# Shaping a minibinder against the CID domain of ENHANCER OF AG-4 protein 2

Our target is the CID domain of Arabidopsis thaliana ENHANCER OF AG-4 protein 2: EAAISRDAFEGMLETLSRTRESIGRATRLAIDCAKYGLASEVVELLIRKLESESHFHRKVDLFFLVDSITQHSHSQKGIAGASYVPTVQAALPRLLGAAAPPGTGASDNRRKCLKVLKLWLERKVFPESLLRRYIDDIRASG

We start from this 63-residue minibinder: QFYEALEELKKDPKLFKKLYKALNSGDFSILSEEDKKELREKGIDLTEALRFFPDEDFDLENF

Predicted complex (target, then binder):
């Protein structure tokens, strides 16, 4: 059951697109994985997919999925199903480093990731000082 | 769906321009609590708008 949920999520990542339906399905699968205690494994998979992805537009799609999982988890009341917030917080350096790298080829990536970070700041998803530091770091790299 | 909600929102150009400015700048204080309520009532979620809102070629001056 846990392996089935993890495999379904991994398969969904291979066909992920920037649509409400695709991101929504992948988010539900990720939340199901967290019910089996797999939140850290899901986040590590996302990190590895981001780090290995060669197409900048795909990196944005993957980061939007990270955002969807994070905000869904943040909005839930309860505990275990909402475990993505601390897990993603710990992974942000790797997630952002892969999704929004420096260089002229990734300027759109950095802009889109900045917008996500600013929305997280508005919604208090993570501590303000943490988010402002990441926002400053990304701005300095462009 | 989201694009249908966007087309309906264009009938209120003041709110549409405020949404566009908030999304491009990341300054969500541009949207009052009343604005956010109206967006939600129209089926527009800020997270989805951020992901799916057109980034370029939109001309606010001709709207």
């Amino acid at each position: 059951e846990a392996a089935i949920s993890r495999d379904a999520f991994e398969g969904m990542l291979e066909t992920l697109s920037r649509t409400r339906e695709s991101i929504g399905r992948a988010t539900r699968l990720a939340i199901d994985c967290a019910k089996y205690g797999l939140a850290s494994e899901v986040v590590e998979l996302l990190i590895r997919k981001l780090e290995s992805e060669s197409h900048f537009h795909r990196k944005v799609d993957l980061f939007f999925l990270v955002d969807s999982i994070t905000q869904h988890s943040h909005s839930q009341k309860g505990i275990a199903g909402a475990s993505y917030v601390p897990t993603v917080q710990a992974a942000l350096p790797r997630l952002l480093g892969a999704a929004a790298p420096p260089g002229t080829g990734a300027s759109d990536n950095r802009r889109k990731c900045l917008k996500v970070l600013k929305l997280w700041l508005e919604r208090k998803v993570f501590p303000e000082s943490l988010l402002r530091r990441y926002i400053d770091d990304i701005r300095a790299s462009g | 769906q989201f694009y249908e909600a966007l087309e309906e929102l264009k009938k209120d150009p003041k709110l549409f321009k405020k949404l566009y400015k908030a999304l491009n700048s990341g300054d969500f204080s541009i949207l009052s609590e009343e604005d956010k309520k109206e967006l939600r009532e129209k089926g527009i979620d800020l997270t989805e708008a951020l992901r799916f809102f057109p980034d370029e070629d939109f001309d606010l001056e001709n709207f």

The site is mostly helical. The target offers a hydrophobic patch of I23, F64, V116 and L119, with polar D67, S68 and Q71 alongside. Its rim is rich in positive charge, including R20, K112, K115, K118 and R123. The binder lays its fourth helix across this surface.

All structures here are computed, as is every judgment of whether a mutation helps binding; nothing is measured. Each trial modifies the best design so far, the incumbent.

## S25D+L50Y

Once S25D+L50Y is made, the predicted interaction is undermined. In the incumbent, binder S25 makes a backbone hydrogen bond to target K118, and binder L50 nestles among target F64, K115, V116 and L119. The variant cannot be placed reliably. Tyrosine may be too bulky and polar here, though either mutation could be responsible.

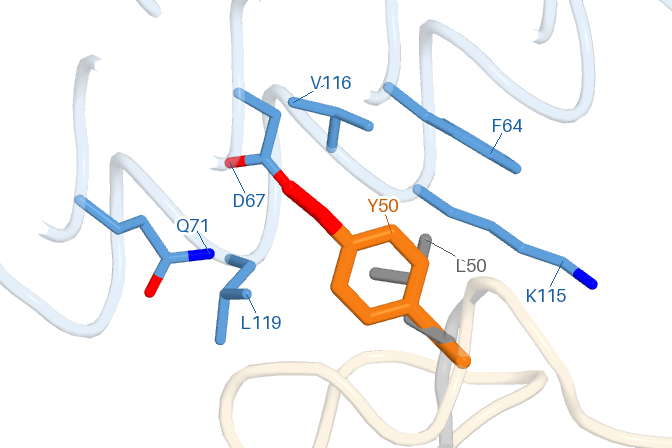
L50Y, old side chain gray and new orange, with target F64, D67, Q71, K115, V116 and L119 in blue. In every panel, a dashed line is a polar contact in that particular model; the text counts only contacts that most of the models share.

## Q1E+L46D+L50F

Q1E+L46D+L50F leaves the binder's modelled hold far looser than the incumbent's. Binder Q1 originally grazes target R20, and binder L46 skims target L119 and R123. Afterwards, no dependable pose emerges. Adding charge at 46 and bulk at 50 may unsettle the fourth helix.

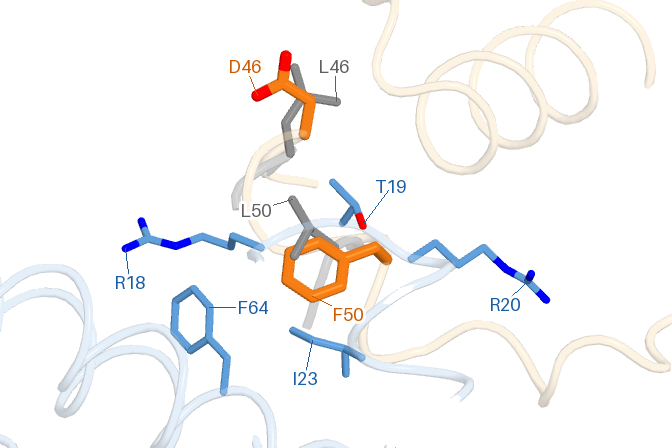
L50F and L46D near target R20, I23 and F64, with the old binder overlaid on the new pose.

## L23D+F28N+L50V

L23D+F28N+L50V, compared with the incumbent, is predicted to reduce affinity sharply. Binder L23 only brushes target K115, but the binder's loop residue F28 rests against target K118, L119 and E122. The variant's placement is uncertain, perhaps because every mutation removes hydrophobic surface. We keep the starting design.

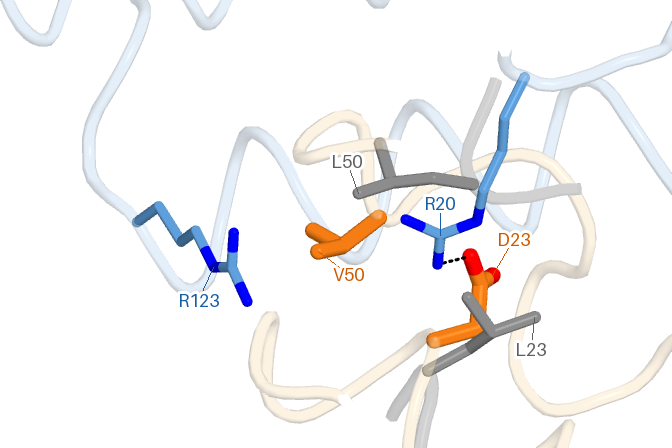
L50V and L23D with target R20 and R123, the old binder overlaid on the new pose.

## F2K+R51Y

F2K+R51Y is expected to leave the binder gripping much more tightly. Binder R51 lies against target F64 and S68 and forms a salt bridge with D67. Its replacement touches target I23, F64 and D67, and hydrogen-bonds to D67 and the backbone of F64 and S68. A ring tipped with a hydroxyl plausibly suits this partly greasy, partly polar spot.

Meanwhile, binder position 2 loses its faint contact with target R20, and binder Y3 settles against that arginine. We cannot divide the credit, and both mutations carry forward.

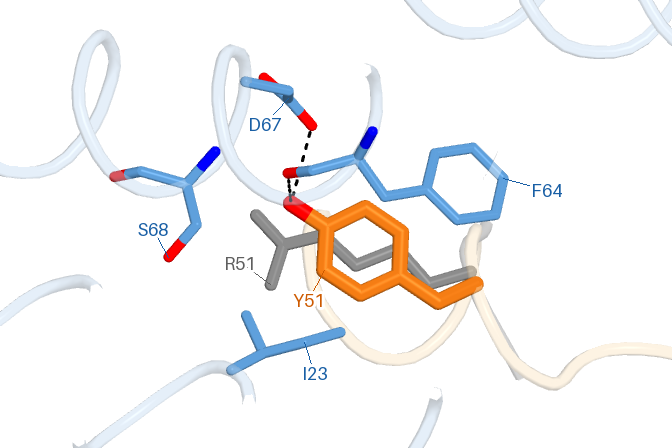
R51Y with target I23, F64, D67 and S68.

## G26Q+T47D

It seems from the prediction that G26Q+T47D binds far less strongly than the incumbent. Binder G26 just reaches target K118, while binder T47 hydrogen-bonds to target Q71 and R123. The variant finds no convincing pose. Aspartate may fit poorly in threonine's place, or the loop may need glycine's flexibility.

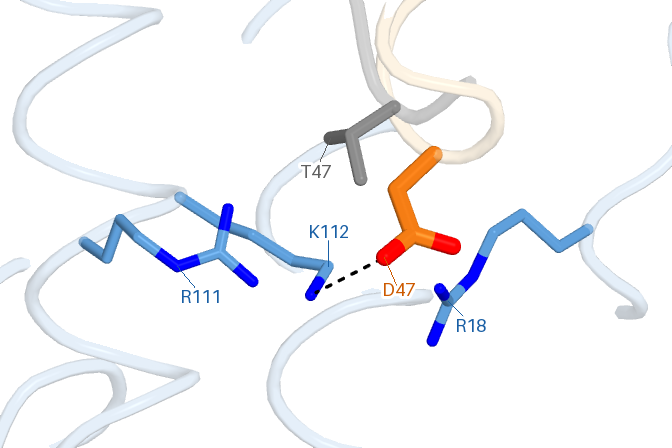
T47D with target R18, R111 and K112, the old binder overlaid on the new pose.

## G26Q+L46E

Once G26Q+L46E is made, the computed interaction is badly undermined. Both original residues touch the target only lightly, and the new pose is unreliable, so contacts don't explain the loss. G26Q recurs from the previous trial, but neither trial isolates it.

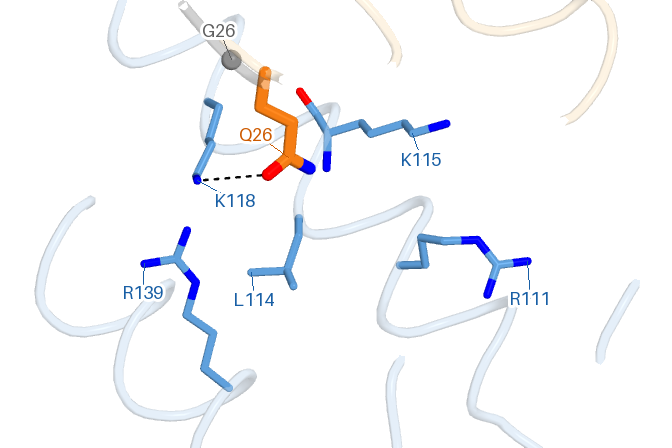
G26Q with target R111, L114, K115, K118 and R139.

## F28Y+R40Y+E48M

F28Y+R40Y+E48M leaves the predicted hold about as it was. Binder Y28 keeps phenylalanine's contacts with target L119 and E122, and position 40, in the binder's third helix, stays unengaged. Binder M48 trades a salt bridge with target R20 for a glancing touch, so that bridge may be dispensable or compensated for. The incumbent stays.

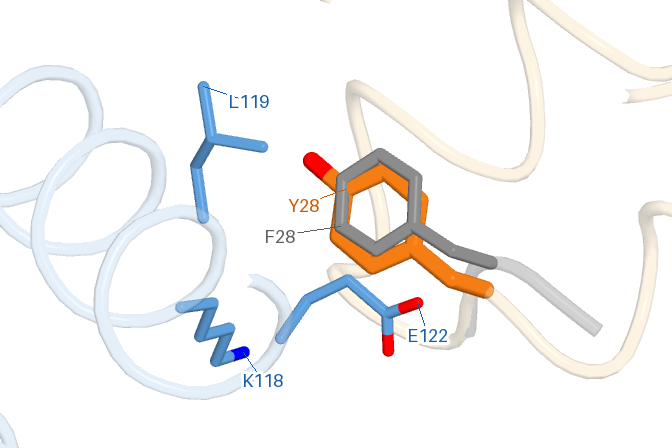
F28Y with target K118, L119 and E122.

## N24E+L46M

N24E+L46M, compared with the incumbent, is predicted to preserve affinity. In the binder's second helix, position 24 turns a hydrogen bond with target K115 into a salt bridge. However, binder D55 loses its own bridge to that lysine, possibly cancelling any benefit. Binder M46 remains as peripheral as leucine. Neither mutation is kept.

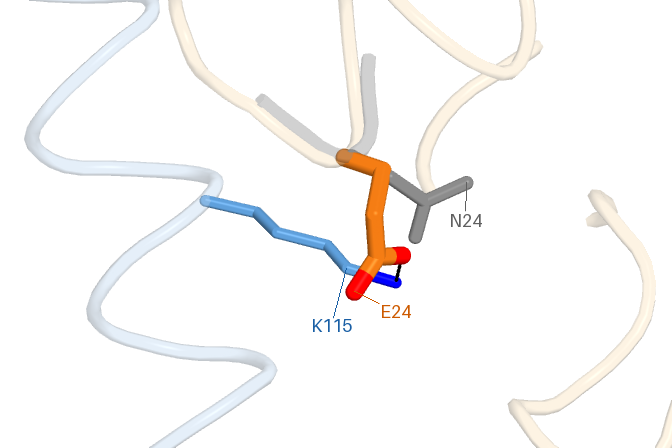
N24E with target K115.

## Y3I+F28Y+E48F

Y3I+F28Y+E48F probably leaves binding slightly weaker, according to the computation. Binder I3 loses tyrosine's contact with target R20, while binder F48 gives up the salt bridge to lean on target R20 and I23. Binder Y28 keeps the old ring's partners, so the small cost may arise around target R20.

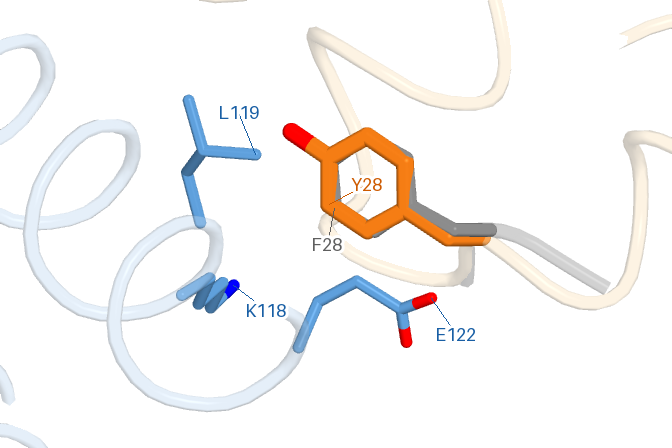
F28Y beside target K118, L119 and E122.

## Y51L+F52Y

The Y51L+F52Y variant, as modelled, seems to bind less strongly than the incumbent. Binder L51 still touches target I23 and F64, but tyrosine's hydrogen bonds are gone. Binder Y52 gains a hydrogen bond to the backbone of target R20 while letting go of R18 and T19. Binder T47 and L50 also shed contacts, suggesting that the whole helix sits less well.

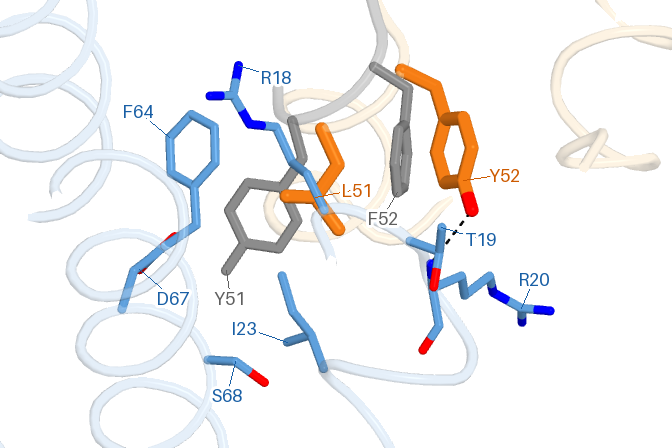
Y51L and F52Y with target R18, T19, R20, I23, F64, D67 and S68.

## Q1E+F28A+Y51V

Once Q1E+F28A+Y51V is made, the predicted interaction is severely weakened. Binder Q1 has no stable contact to lose, but the other mutations remove the rings facing target L119 and F64. No trustworthy pose remains, and alanine and valine are plausibly too small to cover these surfaces.

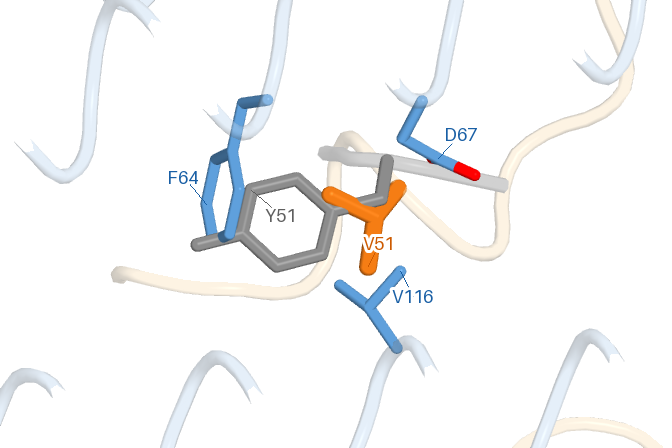
Y51V with target F64, D67 and V116, the old binder overlaid on the new pose.

## E48K+L50Q+E56V

E48K+L50Q+E56V leaves the computed hold far looser. Binder E56 only grazes target R111 beforehand. The other mutations put a positive charge where the binder faced target R20, and a polar amide where it met the hydrophobic patch. Either could hurt, but the new pose is too uncertain to tell.

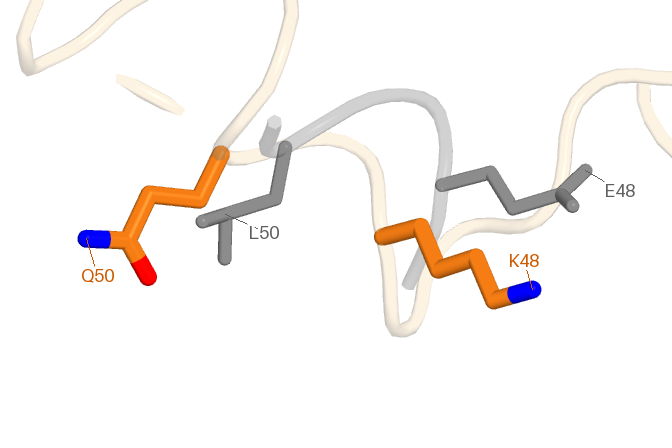
L50Q and E48K, the old binder overlaid on the new pose, with no target residue near enough to draw.

## Y3F+F28Y+L60I

Y3F+F28Y+L60I, compared with the incumbent, is predicted to enhance affinity slightly. The binder's rings keep their target partners, R20 for position 3 and L119 and E122 for position 28, while position 60 stays unengaged. The salt bridge to target K115 passes from binder D55 to E56. These contacts don't clearly explain the gain. All three mutations carry forward.

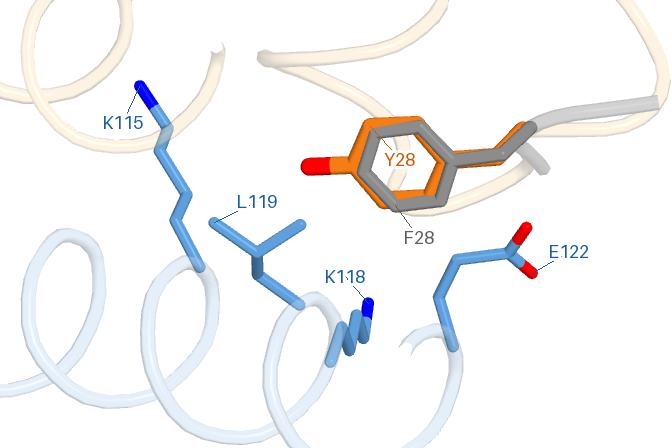
F28Y with target K115, K118, L119 and E122.

## D45Y+Y51I

D45Y+Y51I is expected to leave the binder attached less tightly. Binder position 45 loses its salt bridge with target R123 and merely brushes K115. Binder I51 retains only target F64, without the hydrogen bonds, and the pose shifts. Both sets of polar contacts may help orient the binder. The incumbent stays.

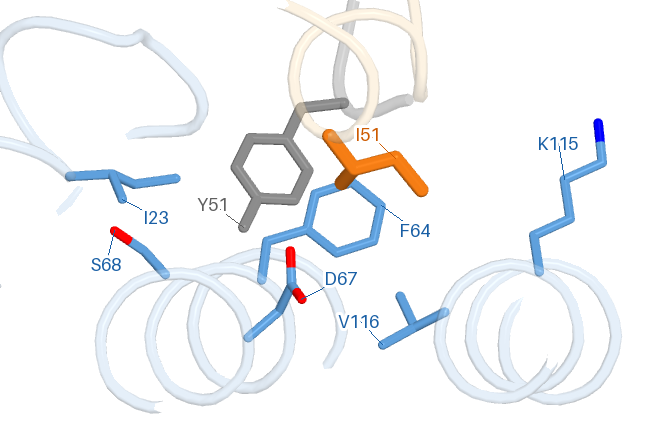
Y51I with target I23, F64, D67, S68, K115 and V116.

## Q1D+F3W

It seems that the Q1D+F3W variant, as predicted, binds more strongly than the incumbent. Where binder Q1 hardly reached target R20, D1 rests on target T19 and hydrogen-bonds to the backbone of R20 and E21, despite E21's like charge. Aspartate often caps exposed backbone at the start of a helix, and may do so here. Binder W3 keeps a ring against target R20. Both mutations are kept, with their contributions unresolved.

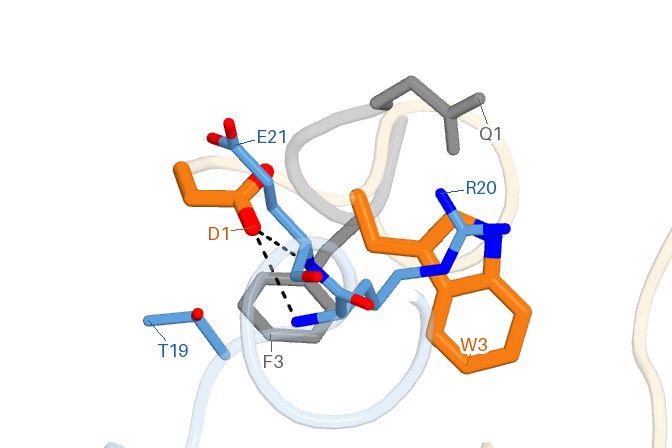
Q1D and F3W with target T19, R20 and E21, the old binder overlaid on the new pose.

## Q1D+F2K+Y3W+F28Y+R51Y+L60I

The best design overall carries these mutations: DKWEALEELKKDPKLFKKLYKALNSGDYSILSEEDKKELREKGIDLTEALYFFPDEDFDIENF

Its predicted binding is far better than the starting design's, with moderate confidence in the interface.

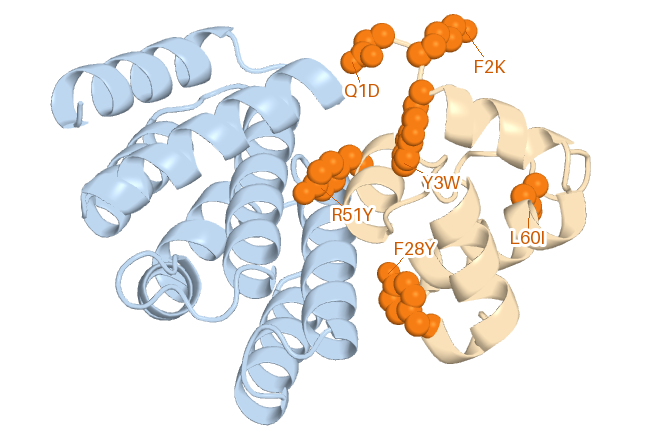
The final complex, target pale blue and binder pale orange, with side chains that differ from the start as orange spheres.

So what does this target want? The predictions favor an interface built on the binder's fourth helix. Position 50 suits leucine, against target F64, V116 and L119. Position 51 suits tyrosine, which covers target I23 and F64 while hydrogen-bonding to D67 and nearby backbone. Binder D45 and T47 supply polar partners for target R123 and Q71.

Around that core, the favored designs have an aromatic residue at binder position 28 against target L119, rings at 3 and 52 against target R20, and aspartate at 1 beside the target's backbone. Acidic binder residues at 48, 55 and 56 meet the positive rim, though individual salt bridges appear negotiable.

The predictions discourage replacing binder L50 or Y51, shrinking the ring at 28, and combining G26Q with an acid at 46 or 47. Every trial changes several residues together, so these preferences remain inferences.